# Side-chain requirements of a minibinder against a DUF4864 domain

## The binding site

The target was a DUF4864 domain-containing protein from Rhodospirillales: MIPARAQSVGQVQGNTADSTAFAAVIEGQIAAFARDDADAAFALASPDIRRAFMTAERFMQMVRSGFQPVYRPRAYSFGDPAMIEGTPVQPVQVIGPDGRGVVALYRMERQSDGSWRIAGVTLHPTGERGI

The starting design was a helical minibinder of 67 residues: QKITKKEYKELLKKVLKEYEEKYGDNEDIKIIFEFYMSAAESQPEENLKKILNLFIKFMEEAIKELQ

The site combined a helical surface of the target, including Asp48, Arg51, Phe53, Arg58 and Met62, with loop residues Met54 and Phe67 and a strand carrying Thr122, Leu123 and Pro125. The binder met it mainly through helices 2 and 3. All structures and binding outcomes were computed, and none was measured in an assay. Each mutant was made from the current lead, the best design so far, and compared with it. Residues belong to the binder unless assigned to the target.

## Helix 2 and its surroundings

The first mutant was Asp28Gln + Gln43Tyr. Asp28 had formed a salt bridge with target Arg51, and Gln43, in a loop, had rested on target Gly66. The interface was predicted to bind far worse. Gln28 hydrogen-bonded to target Asp48 instead, while Tyr43 lay across target Ser65, Gly66 and Gln68 and bonded to the Arg64 backbone. The missing salt bridge was a plausible cause, though the bulky tyrosine may have contributed.

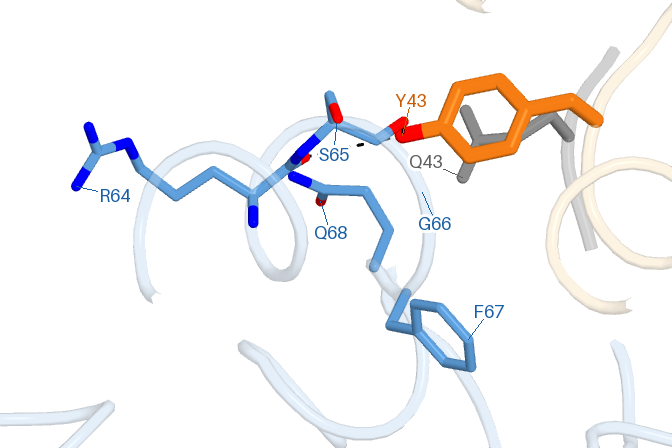
Gln43Tyr beside target Arg64 to Gln68, with the old side chain gray, the new one orange and target residues blue. These views use one predicted model apiece and draw its polar contacts as dashes; the text counts only contacts that most of the models share.

Lys5Arg + Leu48Gly altered residues of helices 1 and 3 that had no steady target contact. Introduced into the current lead, it produced a large loss in predicted binding. Neither new residue reached the target, yet Ser38 lost its contacts with target Phe67 and Leu123. Glycine may have destabilized helix 3, disturbing the interface indirectly.

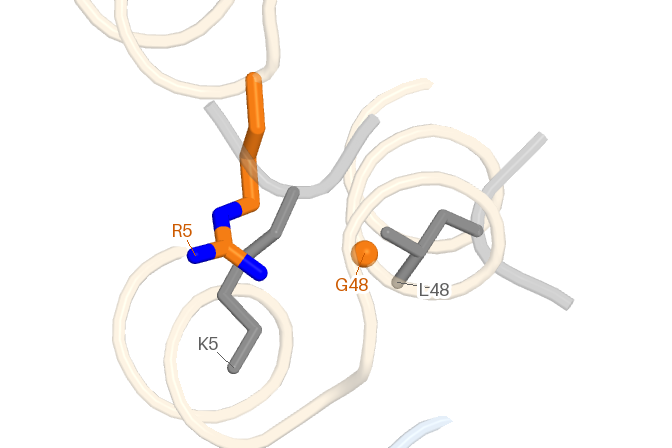
Lys5Arg + Leu48Gly, with no target residue near enough to draw.

In Phe35Trp + Glu41Lys, the original phenylalanine had sat among target Ile49, Phe53, Met62 and Phe67, and the glutamate against target Pro125. The computed result was parity with the current lead. Trp35 extended to target Phe59 and Val121, while Lys41 only grazed the strand. The hydrophobic pocket apparently accepted a larger ring, but Ser38 and Ser42 lost hydrogen bonds to the target backbone, perhaps offsetting any benefit.

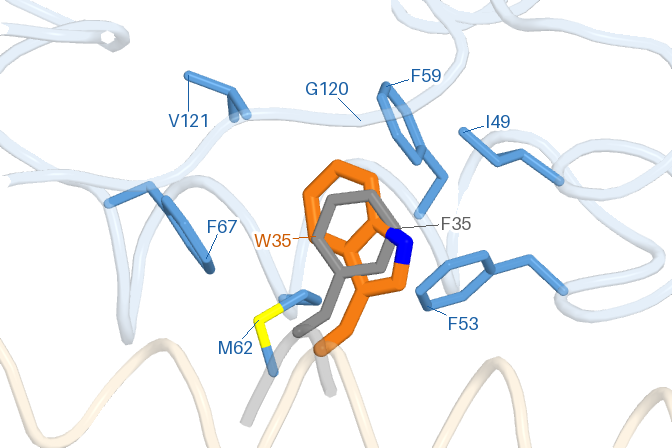
Phe35Trp among target Ile49, Phe53, Phe59, Met62, Phe67 and Val121.

Glu27Lys + Asp28Glu changed an acid lying near the like-charged target Asp48, together with the partner of target Arg51. The mutant was predicted to bind no differently. Glu28 preserved the salt bridge. Lys27 paired with target Asp48 but also approached target Arg51, probably exchanging one repulsion for another.

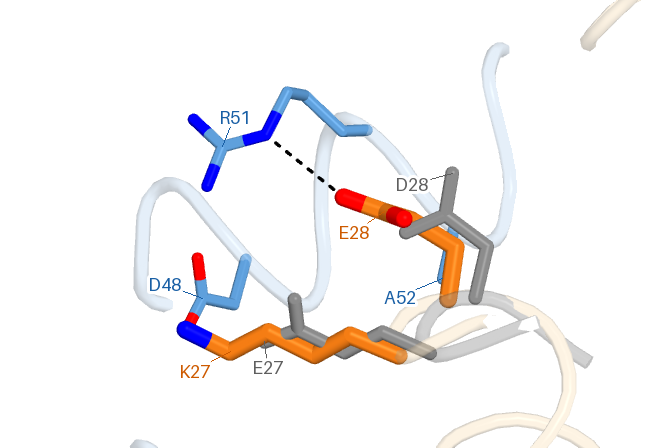
Glu27Lys + Asp28Glu beside target Asp48, Arg51 and Ala52.

The same pair recurred in Lys13Arg + Glu27Lys + Asp28Glu + Glu65Lys. Lys13 had lain away from the interface, whereas Glu65 had formed a salt bridge with target Arg58. The replacements produced no net change in modelled binding. Lys27 and Glu28 again paired with target Asp48 and Arg51, Arg13 made no contact, and Lys65 settled against target Met54. The bridge from position 65 thus seemed dispensable.

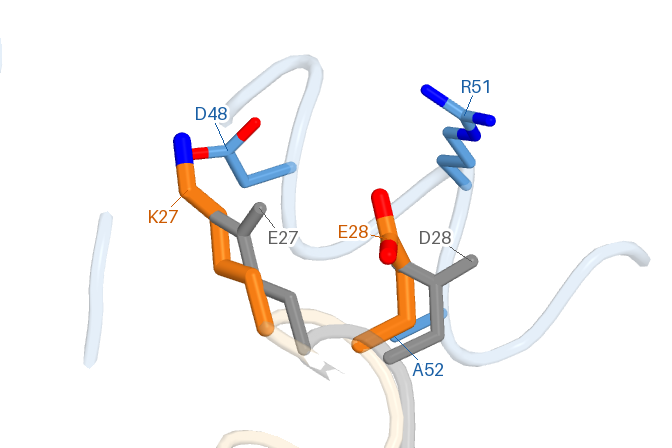
Glu27Lys + Asp28Glu in this mutant, with target Asp48, Arg51 and Ala52.

Asp28Phe + Ile32Leu replaced the acid facing target Arg51 and an isoleucine touching target Ala52 and Phe53. Predicted binding showed a loss relative to the current lead. Leu32 kept the same neighbors, and Phe28 covered target Asp48, Arg51 and Ala52 without any charge pairing. A nonpolar ring probably suited this charged patch poorly.

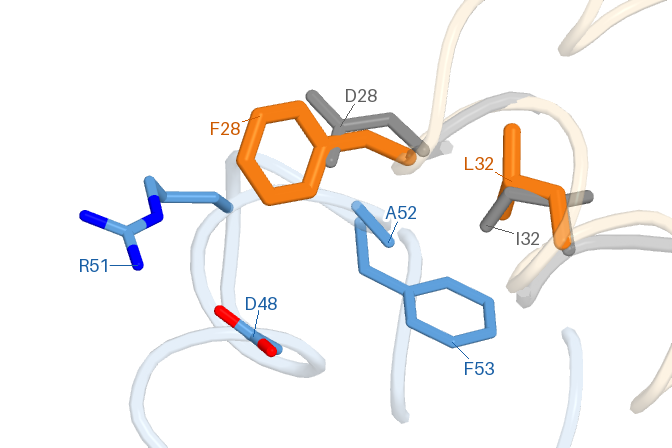
Asp28Phe + Ile32Leu against target Asp48, Arg51, Ala52 and Phe53.

## The strand edge and the charged patches

In Ser38Asn + Phe58Asp, the serine had touched target Phe67 and hydrogen-bonded to the target Leu123 backbone, while the phenylalanine had leaned on target Arg58. The interface was predicted to bind better, and this mutant became the current lead. Asn38 retained the serine's interactions and also reached target Thr122, and Asp58 touched target Phe53. A closer fit to the strand or extra negative charge near target Arg58 could have been responsible; their effects were not separated.

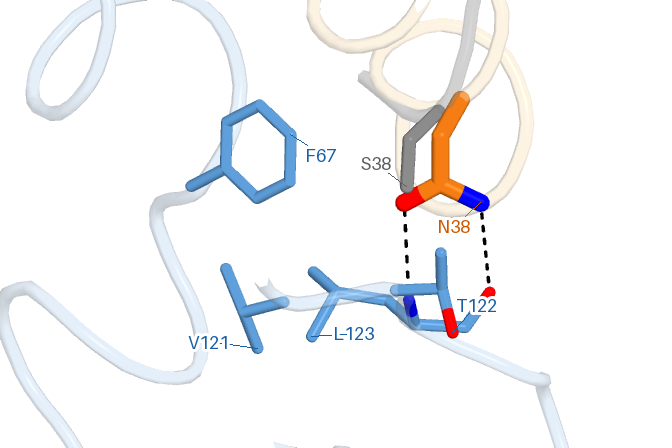
Ser38Asn beside target Phe67, Val121, Thr122 and Leu123.

Next came Asp28Glu + Ser42Thr + Lys57Glu + Ala62Phe. Asp28 had paired with target Arg51 and Ser42 had touched target Pro69, while Lys57 and Ala62 had only brushed target Gln61 and Ala52, respectively. The combination produced a gain in predicted binding, and all four replacements were carried forward. Glu28 kept its bridge, Thr42 met target Leu123 and Pro125, Glu57 paired with target Arg58, and Phe62 covered target Ala52 and Met54. Added nonpolar contact was a likely contributor, although no single replacement could be credited.

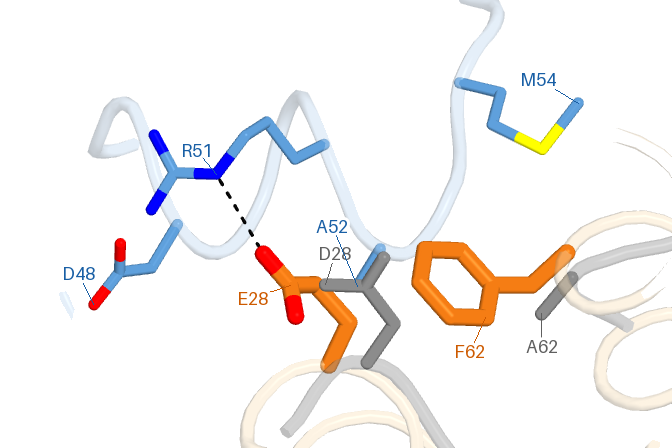
Asp28Glu + Ala62Phe with target Asp48, Arg51, Ala52 and Met54.

Glu28Arg + Asn38Leu altered the partners of target Arg51 and the target Leu123 backbone. The computed result was a large loss against the current lead. Arg28 placed positive charge beside target Arg51, and Leu38 stayed on target Phe67 and Thr122 without the hydrogen bond. Either could have been costly, but repulsion fitted the earlier losses in mutants lacking an acid at position 28.

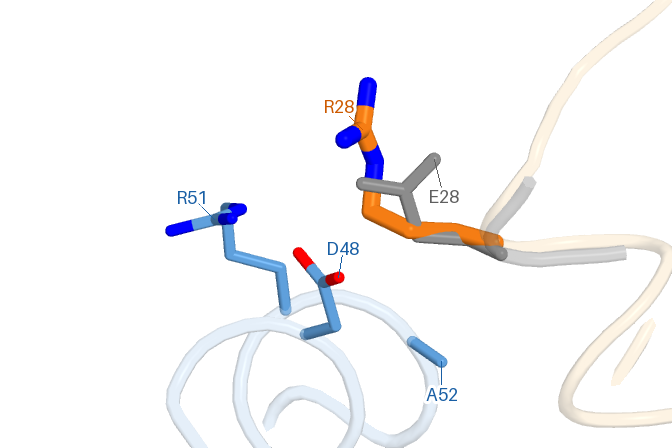
Glu28Arg beside target Asp48, Arg51 and Ala52.

## The flanks of the hydrophobic pocket

Tyr19Leu + Tyr36Gly + Gln43Met + Phe62Met was more dispersed. Tyr19 had made no contact, Tyr36 had touched target Met62, Gln43 had hydrogen-bonded to target Gly66 and Gln68, and Phe62 had covered target Ala52 and Met54. The mutant was expected to bind about as well as the current lead. Leu19 and Gly36 made no contact, Met43 kept its neighbors without hydrogen bonds, and Met62 retained only target Ala52. Phe55 now met target Met62, possibly compensating for the missing Tyr36 ring.

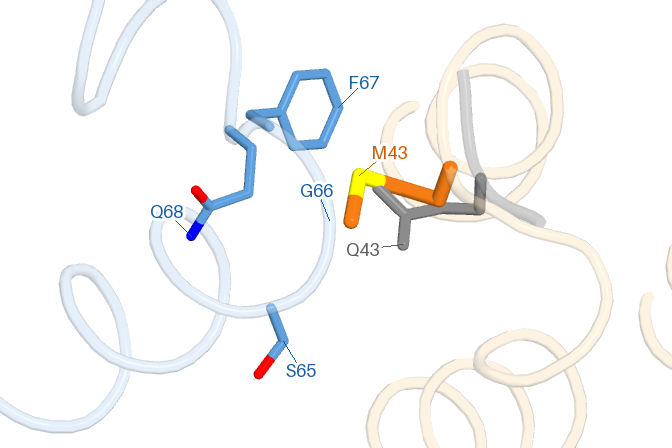
Gln43Met beside target Ser65, Gly66, Phe67 and Gln68.

Tyr19Phe + Glu57Lys changed the same remote tyrosine and reverted a glutamate paired with target Arg58. It produced no net change in predicted binding. Neither new residue held a steady contact, suggesting that this bridge mattered little, perhaps because Asp58 also paired with that arginine in the current lead.

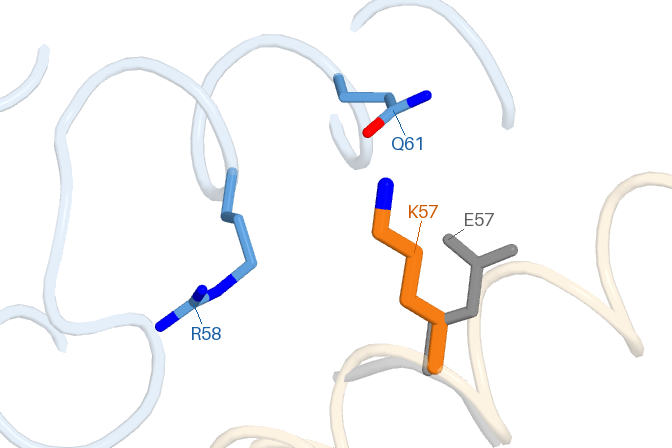
Glu57Lys near target Arg58 and Gln61.

In Glu27Lys + Asn38Thr + Gln43Glu + Ile56Val, Glu27 had grazed target Asp48, Asn38 and Gln43 had hydrogen-bonded to the target backbone, and Ile56 had made no contact. Modelled binding was level with the current lead. Lys27 paired with target Asp48, Glu43 bonded to the target Gln68 backbone, and Val56 stayed clear. Thr38 fitted against target Phe67, Thr122 and Leu123 without the hydrogen bond, which therefore appeared replaceable in this combination.

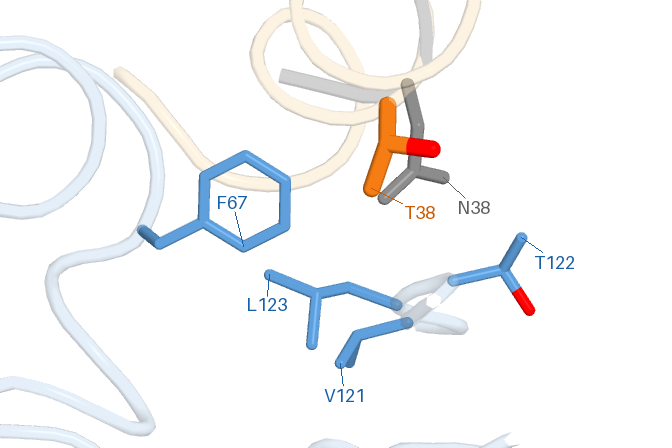
Asn38Thr beside target Phe67, Val121, Thr122 and Leu123.

Glu27Tyr + Glu61Ala removed acids that had skimmed target Asp48 and rested on target Arg58, respectively. The interface was predicted to bind no differently. Tyr27 lay against the aspartate and Ala61 still touched the arginine, so neither charge seemed necessary.

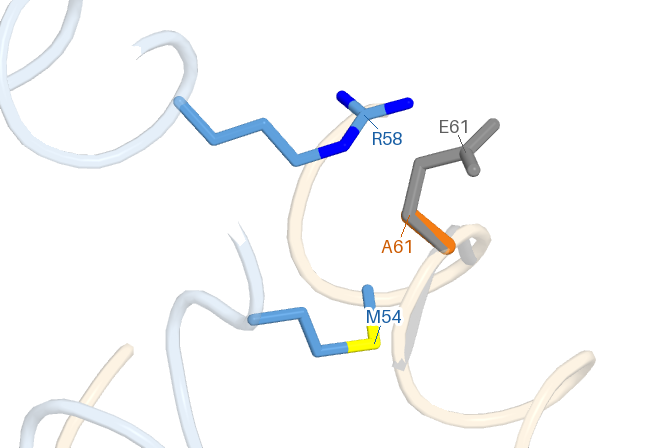
Glu61Ala near target Met54 and Arg58.

## The pocket and the helix 3 face

Phe35Asn + Glu61Trp + Phe62Asn + Glu65Leu replaced the pocket-filling phenylalanine and helix 3 residues that had touched target Arg58, Ala52 and Met54. It produced a large loss in computed binding. The binder adopted a different pose, with Asn35 at target Gly66, Trp61 on target Ile84, Thr87 and Arg107, and Leu65 on target Leu105. Exchanging both phenylalanines for small polar residues probably removed the anchorage of the original pose.

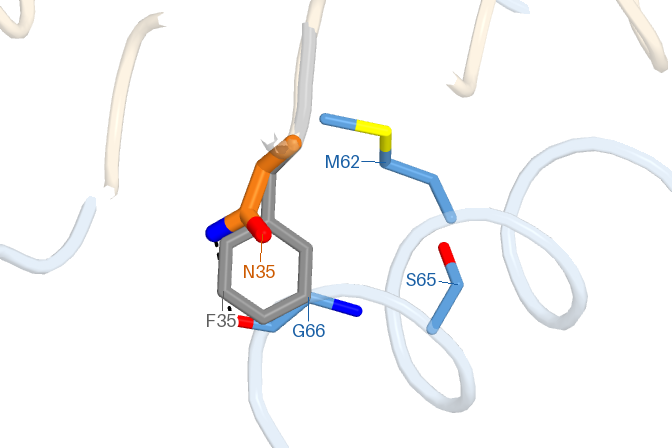
Phe35Asn near target Met62, Ser65 and Gly66, with the old binder laid onto the new pose.

In Glu41Lys + Leu54Ala, the glutamate had brushed target Leu123 and Pro125, and the leucine had rested on target Gln61. The predicted result was a loss relative to the current lead. Lys41 remained marginal, and Ala54 scarcely reached the glutamine. Since Glu41Lys had appeared in a neutral mutant, shortening Leu54 was the likelier cause.

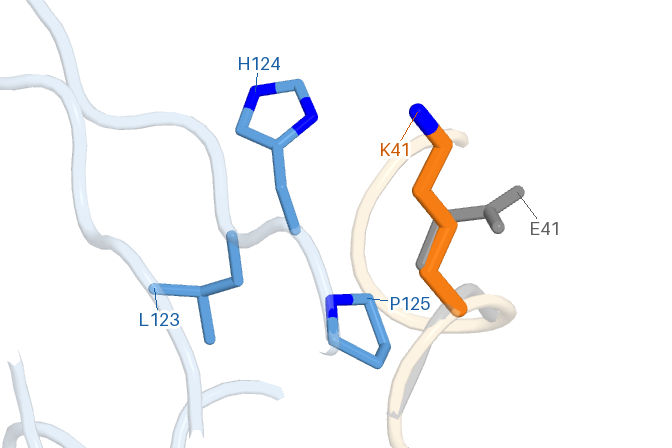
Glu41Lys near target Leu123, His124 and Pro125.

Tyr36Leu + Thr42Ile changed the residues touching target Met62 and target Leu123 and Pro125, respectively. The mutant was predicted to bind far worse. Both kept these partners, and Ile42 added target Pro69, but Leu54, Asp58 and Glu61 lost contacts while Phe55 gained others. Helix 3 may have shifted, although the local contacts did not explain why.

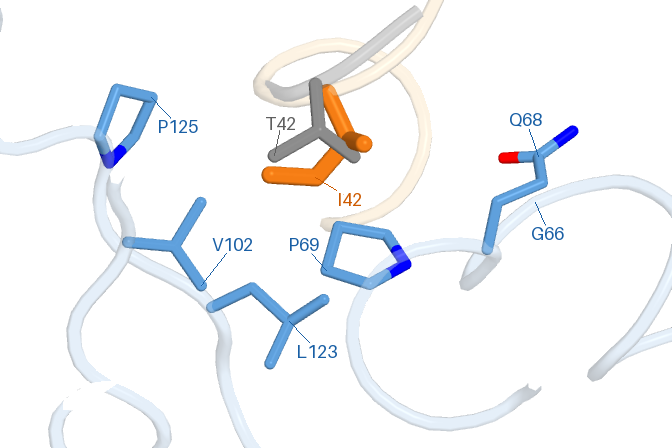
Thr42Ile among target Pro69, Val102, Leu123 and Pro125.

Phe35Met + Phe62Trp altered the ring in the pocket and the ring over target Ala52 and Met54. It produced a loss in modelled binding. Met35 no longer reached target Ile49, and Trp62 exchanged target Ala52 for Arg51. Incomplete filling of the pocket, a poor tryptophan fit, or both could have accounted for this.

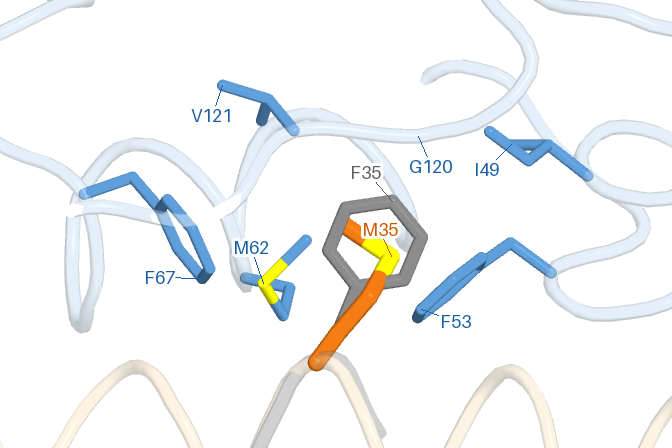
Phe35Met among target Ile49, Phe53, Met62 and Phe67.

In Ile32Glu + Asn38Ser + Ala39Tyr + Asp58Tyr, Ile32 had touched target Ala52 and Phe53, Asn38 the strand, and Ala39 target Gly66 and Phe67, while Asp58 had paired with target Arg58. Predicted binding fell far below that of the current lead. No reliable pose emerged, so new contacts could not be assigned. Charge on a nonpolar surface at position 32 and crowding at position 39 were plausible causes.

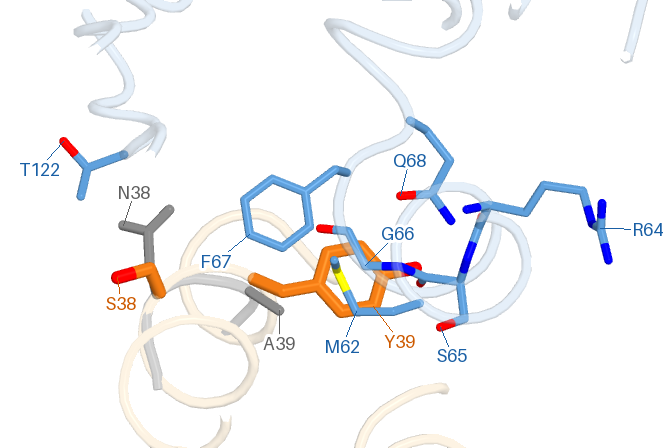
Asn38Ser + Ala39Tyr near target Gly66, Phe67 and Thr122, with the mutant laid onto the earlier design's pose.

Leu54Ile + Glu65Met replaced residues resting on target Gln61 and Met54, respectively. The interface was expected to bind no differently. Both contacts persisted, suggesting that side chains of similar reach sufficed.

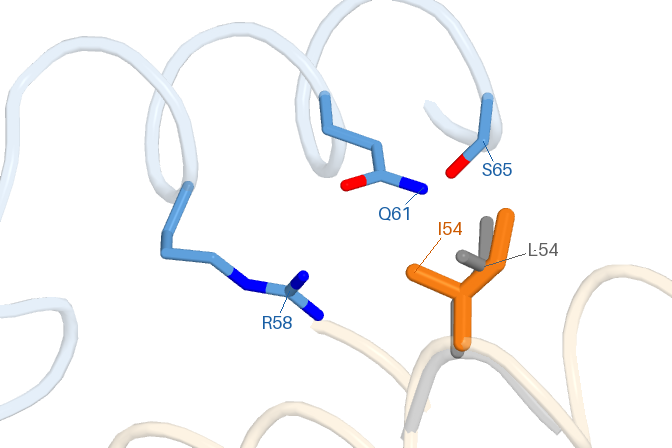
Leu54Ile beside target Arg58, Gln61 and Ser65.

## The resulting interface

The best design carried Asp28Glu + Ser38Asn + Ser42Thr + Lys57Glu + Phe58Asp + Ala62Phe: QKITKKEYKELLKKVLKEYEEKYGDNEEIKIIFEFYMNAAETQPEENLKKILNLFIEDMEEFIKELQ

It was predicted to bind far better than the starting design, with a confidently modelled interface.

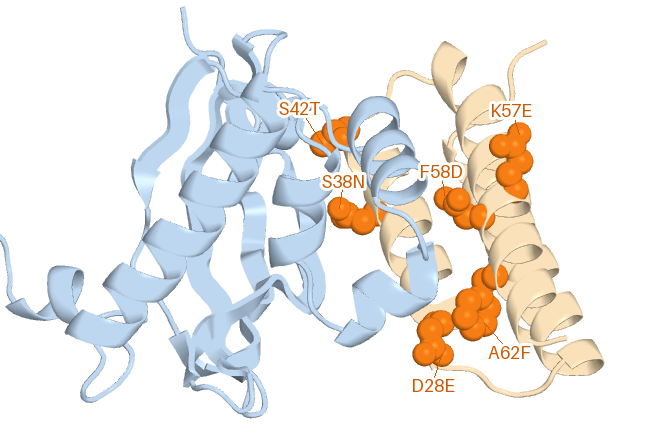
The final complex, with the target pale blue, the binder pale orange and side chains differing from the start as orange spheres.

Although replacements were always tested in combination, the predictions favored a recognizable pattern. Helix 2 supplied an aromatic residue at position 35 for the pocket of target Ile49, Phe53, Met62 and Phe67, flanked by nonpolar Ile31 and Ile32 and a small Ala39. An acid at position 28 suited target Arg51, while asparagine or threonine at 38 and threonine at 42 suited the strand. On helix 3, the predictions favored leucine or isoleucine at 54, aspartate at 58 near target Arg58, and phenylalanine or methionine at 62 over target Ala52. Positions 27, 57, 61 and 65 tolerated changes of charge.

The predictions argued against removing the acid at 28, placing a non-aromatic residue at 35, shortening Leu54 or introducing glycine at 48. Less certainly, they disfavored charge at 32 and added bulk at 39, 42 and 43, even where a larger side chain made new contacts.